User: The target is the methanogenic corrinoid protein MtbC1 from Myxococcota.

Target sequence: MTPALAQLRERYLRAQLAGDRREAVRLLLEDGLGSGAQIDELQVHVIRAAQDEIGRLWQLNRVSIAQEHMATAISHLSLAALFERATPKPPLDERVLLACVEGELHELPARMVADALELEGFDVRYLGANVPTRDLVAAVQDERPDLIGLSVTMSFNLPALRTAVARVREVSDRPMFIGGHATRWSPGLARELDVTQVGDAELVATARRLVGVEP

Starting binder: MRITFDEFAEEIADIMGVDVDEIRESLREVLEKLGIPVENGGTVYDFSDADILDIRDNTAYYYYQVWRPRNGR

This is the structural model for those sequences.
């Protein structure tokens, strides 16, 4: 990360905590893109990094729940603004079904995964937050994806993840991947469930490998 | 870190500035979902620093996103 991106992240974070939607987006589009930063750099080094810092500050009781909510809303607005400016790669003709497990309300990480995969040419069917397991199974049957991704952020939703994997396996033999903060705190979980765990850096490469598409 | 259920609930409630009885309910629910037994307020745990932060984060999130809406708050 460059010093310029670090400075932009700090200014962006300050706008988020102030609830200043217009300034946050202006910083990304004018000071970010306008200065030659790439969309993926802004997504990772500004938006994601600022959201992670907000989470840390909230845990330390240095920001209020209202500030955290305003900042999260701004992160969603920011992602949409950047996605509108992006040019996706040619279609891969590979479908990914992506959902947050039942009870999981943290949509932002899964949305970033959906956006990243769509920009790489995947046909992404993103179901959003808090997808009941029954509806996830129905969607797998209806959409017939080539790849299934499940997001879990809060550790207390790990049982829902286990249930979702088991239930999807009853109706599909397609590859599955899991991601989200909670999977990082449960080493061995992916092996136990016979699924692939992804982190941010290896997401696209892993998704391509799982569906048999060259890097 | 050795900590009792009641001590943990009190710490979380103090950090959040909310009623400890409401935090006890949320902490209990989170621990049960994680498969960690809760027998009573004196139940003793030996959590790592990372586990403490994770359970605090889960409890705070559960309180605002699940417990309060469920209880008309």
């Amino acid at each position: 990360m460059t010093p310029a991106l670090a400075q932009l992240r700090e200014r962006y974070l300050r706008a988020q905590l102030a609830g200043d939607r217009r300034e946050a987006v202006r910083l990304l589009l004018e000071d970010g893109l306008g200065s030659g930063a790439q969309i993926d750099e802004l997504q990772v080094h500004v938006i994601r990094a600022a959201q992670d810092e907000i989470g840390r500050l909230w845990q330390l009781n240095r920001v209020s729940i209202a500030q955290e909510h305003m900042a999260t809303a701004i992160s969603h607005l920011s992602l949409a603004a950047l996605f509108e400016r992006a040019t996706p790669k040619p279609p891969l003709d590979e479908r990914v079904l992506l959902a947050c497990v039942e009870g999981e309300l943290h949509e932002l990480p899964a949305r970033m995964v959906a956006d990243a995969l769509e920009l790489e040419g995947f046909d992404v069917r993103y179901l959003g937050a808090n997808v009941p397991t029954r509806d996830l199974v129905a969607a797998v049957q209806d959409e017939r994806p080539d790849l299934i991704g499940l997001s879990v952020t809060m550790s207390f939703n790990l049982p829902a993840l286990r249930t979702a994997v088991a239930r999807v396996r009853e109706v599909s033999d397609r590859p599955m991947f899991i991601g989200g903060h909670a999977t990082r705190w449960s080493p061995g979980l992916a092996r136990e469930l016979d699924v692939t765990q992804v982190g941010d850096a290896e997401l696209v490469a892993t998704a391509r490998r799982l569906v048999g598409v060259e890097p | 870190m050795r900590i009792t259920f009641d001590e943990f609930a009190e710490e979380i409630a103090d950090i959040m500035g909310v009623d400890v009885d409401e935090i006890r309910e949320s902490l209990r629910e989170v621990l049960e979902k994680l498969g960690i037994p809760v027998e009573n307020g004196g139940t003793v745990y030996d959590f790592s620093d990372a586990d403490i932060l994770d359970i605090r984060d889960n409890t705070a999130y559960y309180y605002y996103q699940v417990w309060r809406p469920r209880n008309g708050r």

Advisor: Every structure, gain, loss and neutral effect described here is a computational estimate, not a measurement.

User: What does changing methionine 16 to arginine in the binder's first helix do?

Advisor: Predicted affinity is far higher, and this variant becomes the parent. The starting binder has no reliable placement, whereas Arg16 lies against target Trp58 and hydrogen-bonds to its backbone. Arginine's hydrogen-bond donors, which methionine lacks, probably help settle this sequence on the target.

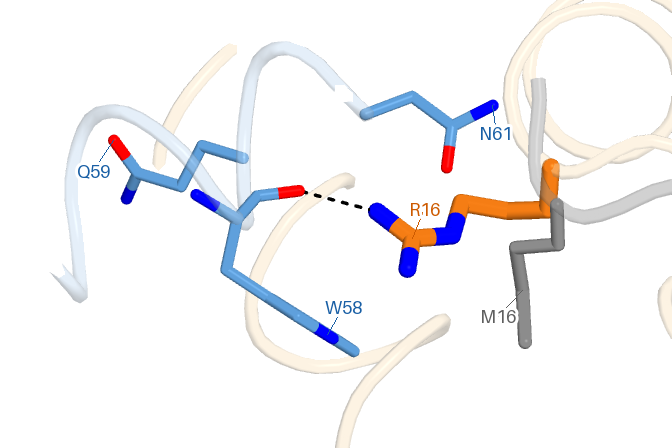
Methionine 16 to arginine, with the old side chain gray, the new one orange, and target Trp58, Gln59 and Asn61 blue. The close-ups each come from a single predicted structure, whose polar contacts are dashed; the description keeps to bonds found in a majority of the models.

User: And aspartate 54 to valine, in the third helix?

Advisor: The calculation strongly disfavors it. Asp54 hydrogen-bonds to target Ser155 and rests against target Trp185. Valine's side chain cannot hydrogen-bond, which may be why the binder no longer docks convincingly.

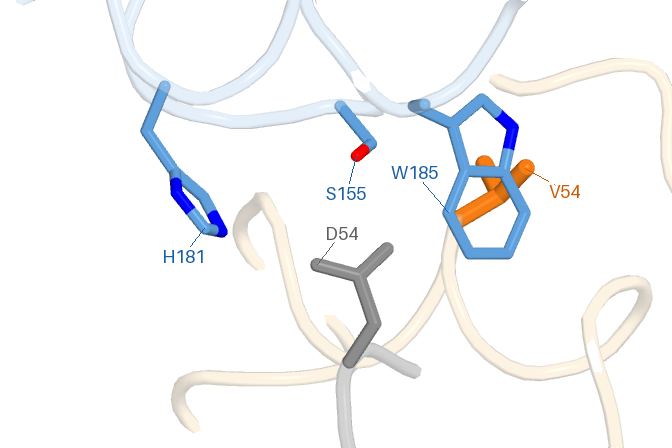
Aspartate 54 to valine, overlaid on the parent's pose, with target Ser155, His181 and Trp185.

User: What about arginine 16 to methionine with tyrosine 61 to alanine, in the third helix?

Advisor: Predicted affinity is about the same, so the parent stays. Met16 loses hold of target Trp58, and Ala61 keeps target Phe156 but gives up His106 and Met154. New interactions may compensate: binder Asp51 forms a salt bridge with target Arg184, and binder Gln65 hydrogen-bonds to the backbone of target Gly103. Arginine is therefore dispensable in this combination.

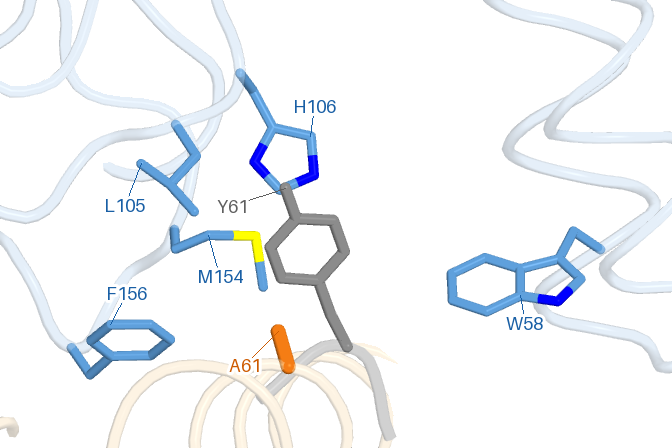
Tyrosine 61 to alanine, with target Trp58, His106, Met154 and Phe156.

User: How does tyrosine 62 to methionine, next along that helix, fare?

Advisor: The calculation is essentially indifferent, and Tyr62 stays. Both side chains lean on target Phe156, suggesting that flexible, nonpolar methionine can stand in for the ring.

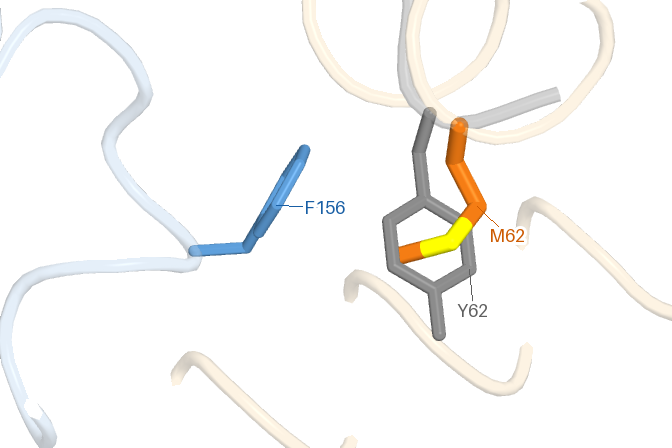
Tyrosine 62 to methionine, beside target Phe156.

User: What about aspartate 54 to tryptophan?

Advisor: This is expected to be a far weaker binder, with no dependable docking. The bulky ring probably fits poorly where the small carboxylate meets target Ser155 and Trp185.

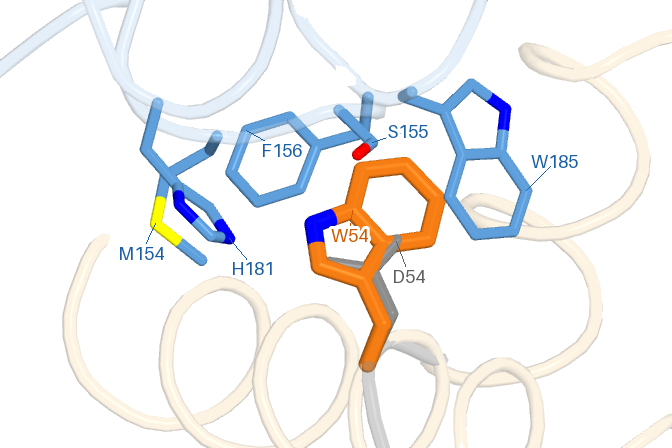
Aspartate 54 to tryptophan, overlaid on the parent's pose, with target Ser155, His181 and Trp185.

User: And arginine 16 to tyrosine?

Advisor: Predicted affinity is lower. The hydrogen bond to target Trp58 disappears, and Tyr16 only grazes target Trp58, Gln59 and Asn61. A rigid ring seems unable to reproduce arginine's reach to the backbone.

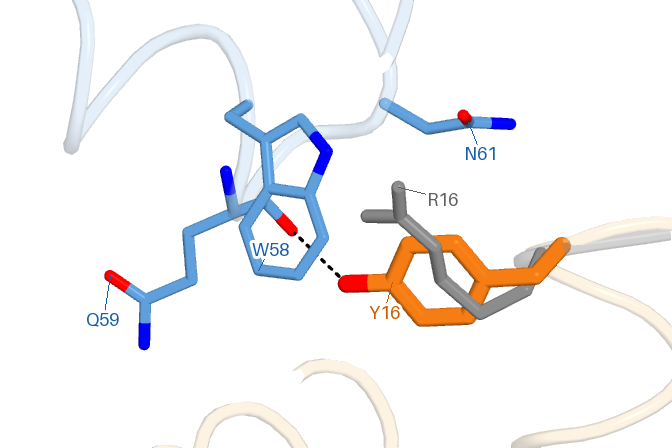
Arginine 16 to tyrosine, with target Trp58, Gln59 and Asn61.

User: What if the step is aspartate 54 to leucine?

Advisor: The calculation disfavors it, though less than valine or tryptophan. Leu54 sits against target Ser155 and Trp185 without the hydrogen bond, so nonpolar contact apparently replaces only part of what aspartate provides.

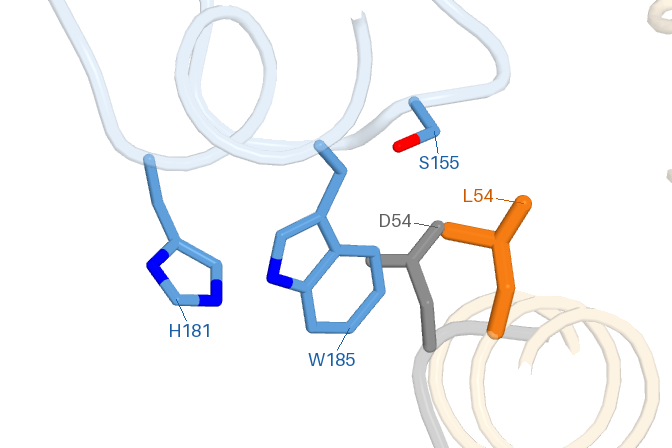
Aspartate 54 to leucine, with target Ser155, His181 and Trp185.

User: And tyrosine 62 to isoleucine?

Advisor: A weaker binder is expected. Ile62 still meets target Phe156, and binder Arg16 gains a hydrogen bond to target Asn61, but binder Asn58 loses its packing against target Ser155. Isoleucine branches near the backbone and may suit this helix less than tyrosine or methionine.

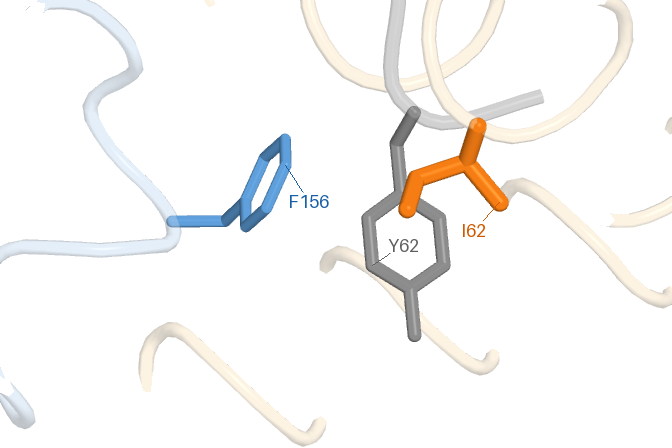
Tyrosine 62 to isoleucine, beside target Phe156.

User: What about arginine 16 to asparagine with leucine 34 to tryptophan, in the second helix?

Advisor: Predicted affinity is far lower, and the binder's placement becomes uncertain. In the parent, Arg16 engages target Trp58 and Leu34 touches target Ser155. Asparagine may be too short or tryptophan too large, but this step cannot separate them.

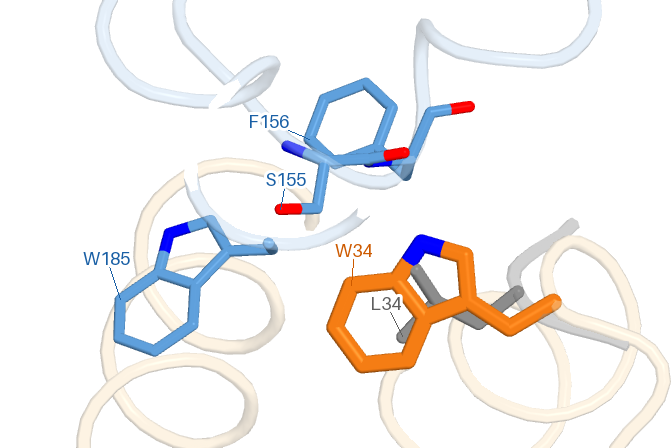
Leucine 34 to tryptophan, with target Ser155, Phe156 and Trp185.

User: And arginine 16 to lysine with aspartate 51 to glycine, in the third helix?

Advisor: The pair is heavily disfavored by the calculation, which finds no trustworthy arrangement. Lysine keeps the charge but may miss arginine's bond to target Trp58. Glycine removes a side chain resting on target Trp185 and may loosen the helix. Either could be responsible.

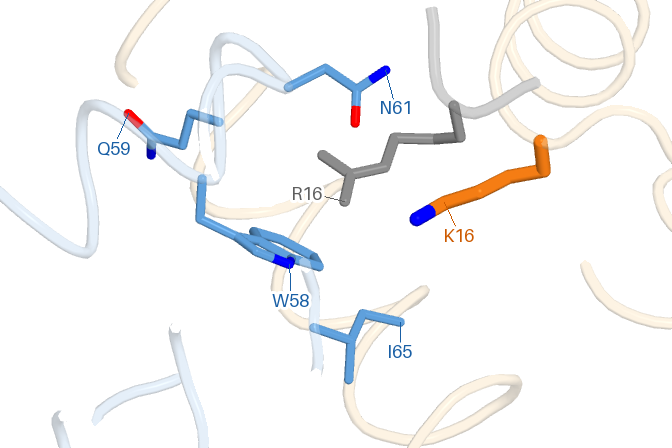
Arginine 16 to lysine, overlaid on the parent's pose, with target Trp58, Gln59 and Asn61.

User: What does leucine 53 to glutamate, also in the third helix, do?

Advisor: It is expected to give a far stronger binder, which becomes the parent. Neither side chain touches the target consistently, so direct contacts do not explain the gain. The effect may be indirect, since binder Arg16 adds hydrogen bonds to target Asn61 and the backbone of target Gln59.

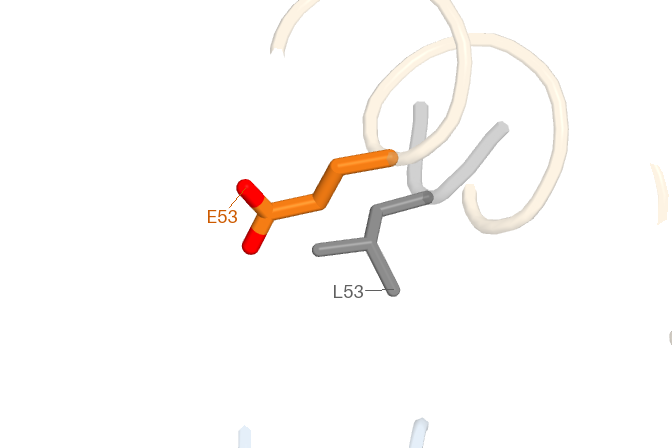
Leucine 53 to glutamate, with no target residue near enough to draw.

User: From that parent, what about tyrosine 61 to leucine?

Advisor: Predicted affinity hardly moves, and Tyr61 stays. Leu61 keeps target Met154 and Phe156 while trading His106 for Trp58, so the ring appears optional. Binder Gln65 gains a hydrogen bond to target Gly103's backbone, while binder Arg16 loses one to target Asn61.

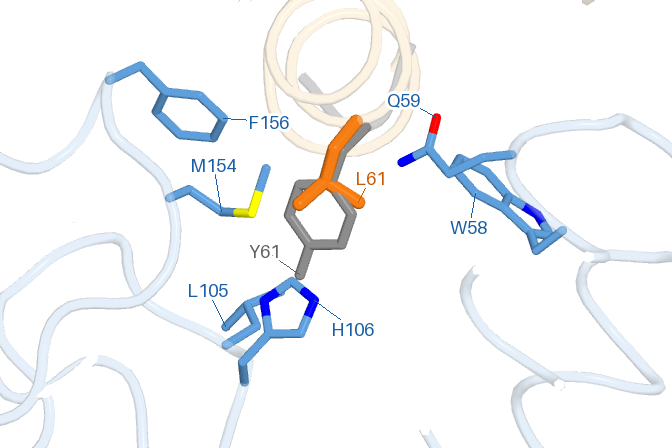
Tyrosine 61 to leucine, with target Trp58, His106, Met154 and Phe156.

User: And arginine 16 to tyrosine with Glu53 in place?

Advisor: Predicted affinity is far lower. Tyr16 merely brushes target Gln59 and Asn61, where arginine hydrogen-bonds to both and to Trp58. Binder Asp57 also loses its backbone bond to target Gln59. The penalty probably grows because arginine does more in this parent.

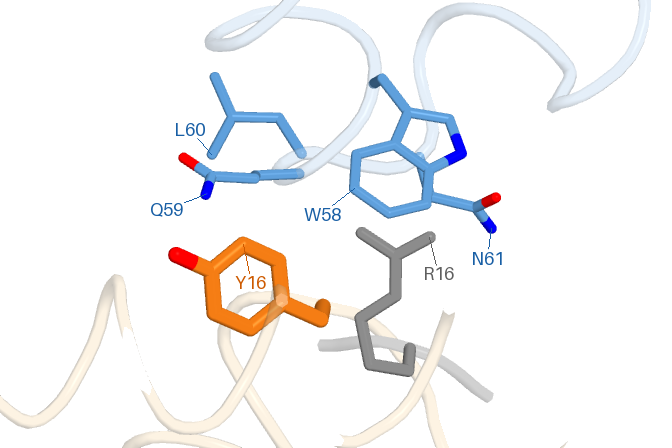
Arginine 16 to tyrosine, with target Trp58, Gln59, Leu60 and Asn61.

User: What about glutamine 65 to glutamate, late in the third helix?

Advisor: The calculation rates it about level, leaving the parent unchanged. Gln65 skims target His69 and Leu105, whereas Glu65 hydrogen-bonds to His69. The cost of drawing a charge out of water may offset that bond.

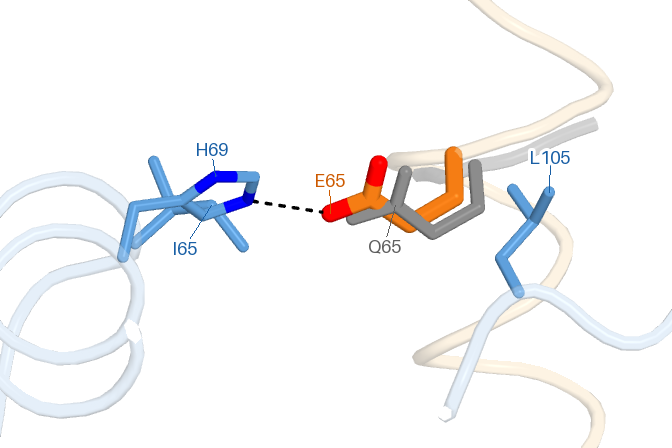
Glutamine 65 to glutamate, with target Ile65, His69 and Leu105.

User: And tyrosine 62 to methionine with glutamine 65 to tyrosine?

Advisor: This is expected to be a weaker binder. Met62 keeps target Phe156, and Tyr65 replaces glutamine's faint contacts with packing against target Trp58 and a hydrogen bond to target His69. These contacts do not explain the loss. Methionine alone is neutral in the earlier parent, which casts suspicion on Tyr65 or the combination.

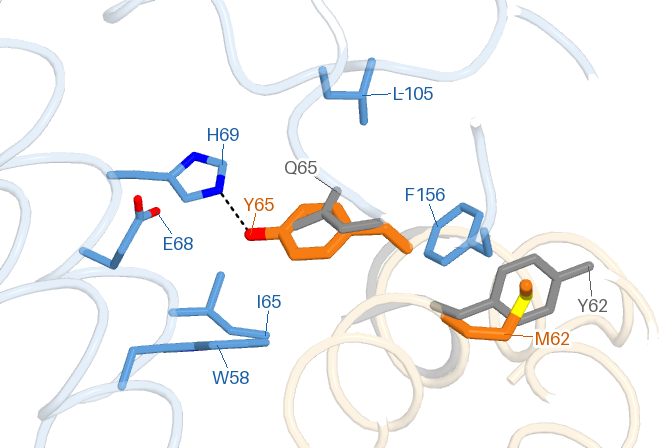
Glutamine 65 to tyrosine and tyrosine 62 to methionine, with target Trp58, His69 and Phe156.

User: What about glycine 17 to glutamate, in the loop after the first helix, with tyrosine 61 to threonine?

Advisor: The calculation favors the pair, and both enter the parent. Like glycine, Glu17 hardly reaches target Asn61. The smaller Thr61 keeps target Met154 and Phe156 but releases His106. Binder Lys33 now meets target Pro159 and binder Asp54 hydrogen-bonds to target His181, while binder Arg16 and Asp57 shed some bonds around target Gln59 and Asn61. The binder may be reseating, but neither substitution can be credited alone.

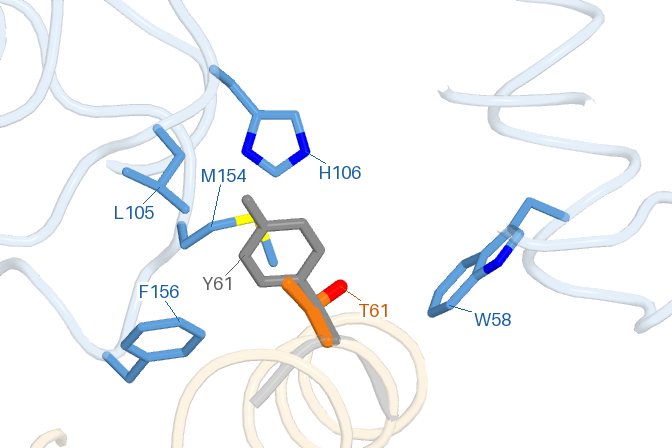
Tyrosine 61 to threonine, with target Trp58, His106, Met154 and Phe156.

User: And aspartate 54 to alanine with tyrosine 62 to phenylalanine?

Advisor: Predicted affinity is far lower, with no credible docking. Alanine cannot make aspartate's hydrogen bonds to target Ser155 and His181, while phenylalanine retains the ring that meets target Phe156. The other substitutions at 54 make alanine the likelier cause, though it is not isolated.

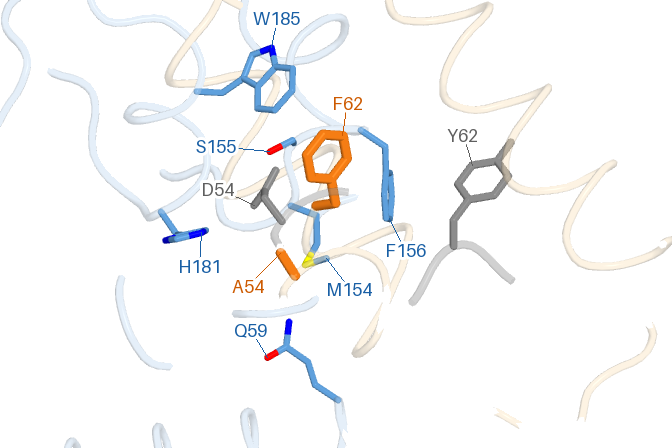
Aspartate 54 to alanine and tyrosine 62 to phenylalanine, overlaid on the parent's pose, with target Ser155, Phe156, His181 and Trp185.

User: What about lysine 33 to serine with leucine 34 to methionine, in the second helix?

Advisor: A stronger binder is expected, and both are kept. Lys33 rests on target Phe156 and Pro159, whereas the short, polar Ser33 hydrogen-bonds to target Ser155 and the Phe156 backbone. Met34 preserves leucine's contacts with target Ser155 and Trp185. Binder Glu53 and Arg56 now engage target Gln59, although binder Asp54 loses its bond to target Ser155. Serine's new bonds plausibly help, but the gain belongs to the pair.

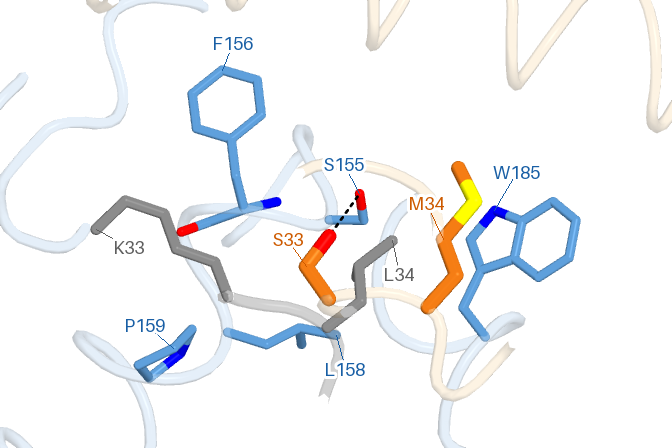
Lysine 33 to serine and leucine 34 to methionine, with target Ser155, Phe156, Pro159 and Trp185.

User: Which design ranks highest overall?

Advisor: This last parent, with far higher predicted affinity than the start. It carries Arg16, Glu17, Ser33, Met34, Glu53 and Thr61.

Its sequence: MRITFDEFAEEIADIREVDVDEIRESLREVLESMGIPVENGGTVYDFSDADIEDIRDNTATYYYQVWRPRNGR

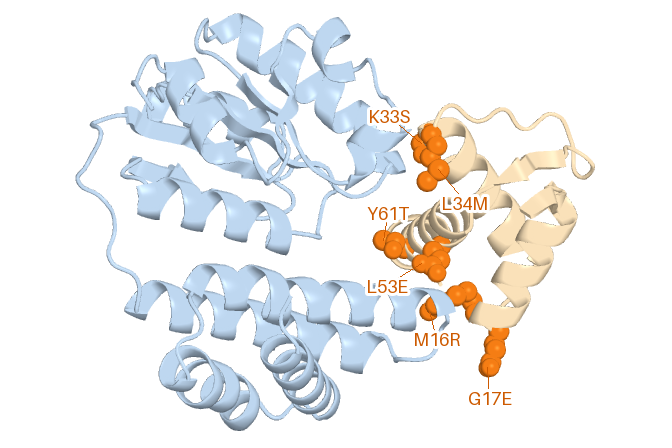
The final complex, with the target pale blue, the binder pale orange and side chains that differ from the start as orange spheres.

User: What does this target want from a binder?

Advisor: The predictions favor a long hydrogen-bond donor, arginine, at binder position 16 to reach target Trp58's backbone. They also favor a small carboxylate at 54, which in the final design hydrogen-bonds to target His181 and Trp185 and, like binder Asp51, forms a salt bridge with target Arg184.

Target Met154, Ser155, Phe156 and Trp185 take a mix of hydrogen bonds, from binder Ser33 and Asn58, and packing, from binder Met34, Thr61 and Tyr62. In the binder, Glu53 is favored by itself, while Ser33 with Met34 and Glu17 with Thr61 are supported only as pairs. Position 61 tolerates smaller side chains, and 62 accepts tyrosine or methionine.

The predictions argue against nonpolar residues at 54, tyrosine at 16 and isoleucine at 62. As position 65 shows, an added hydrogen bond need not raise predicted affinity.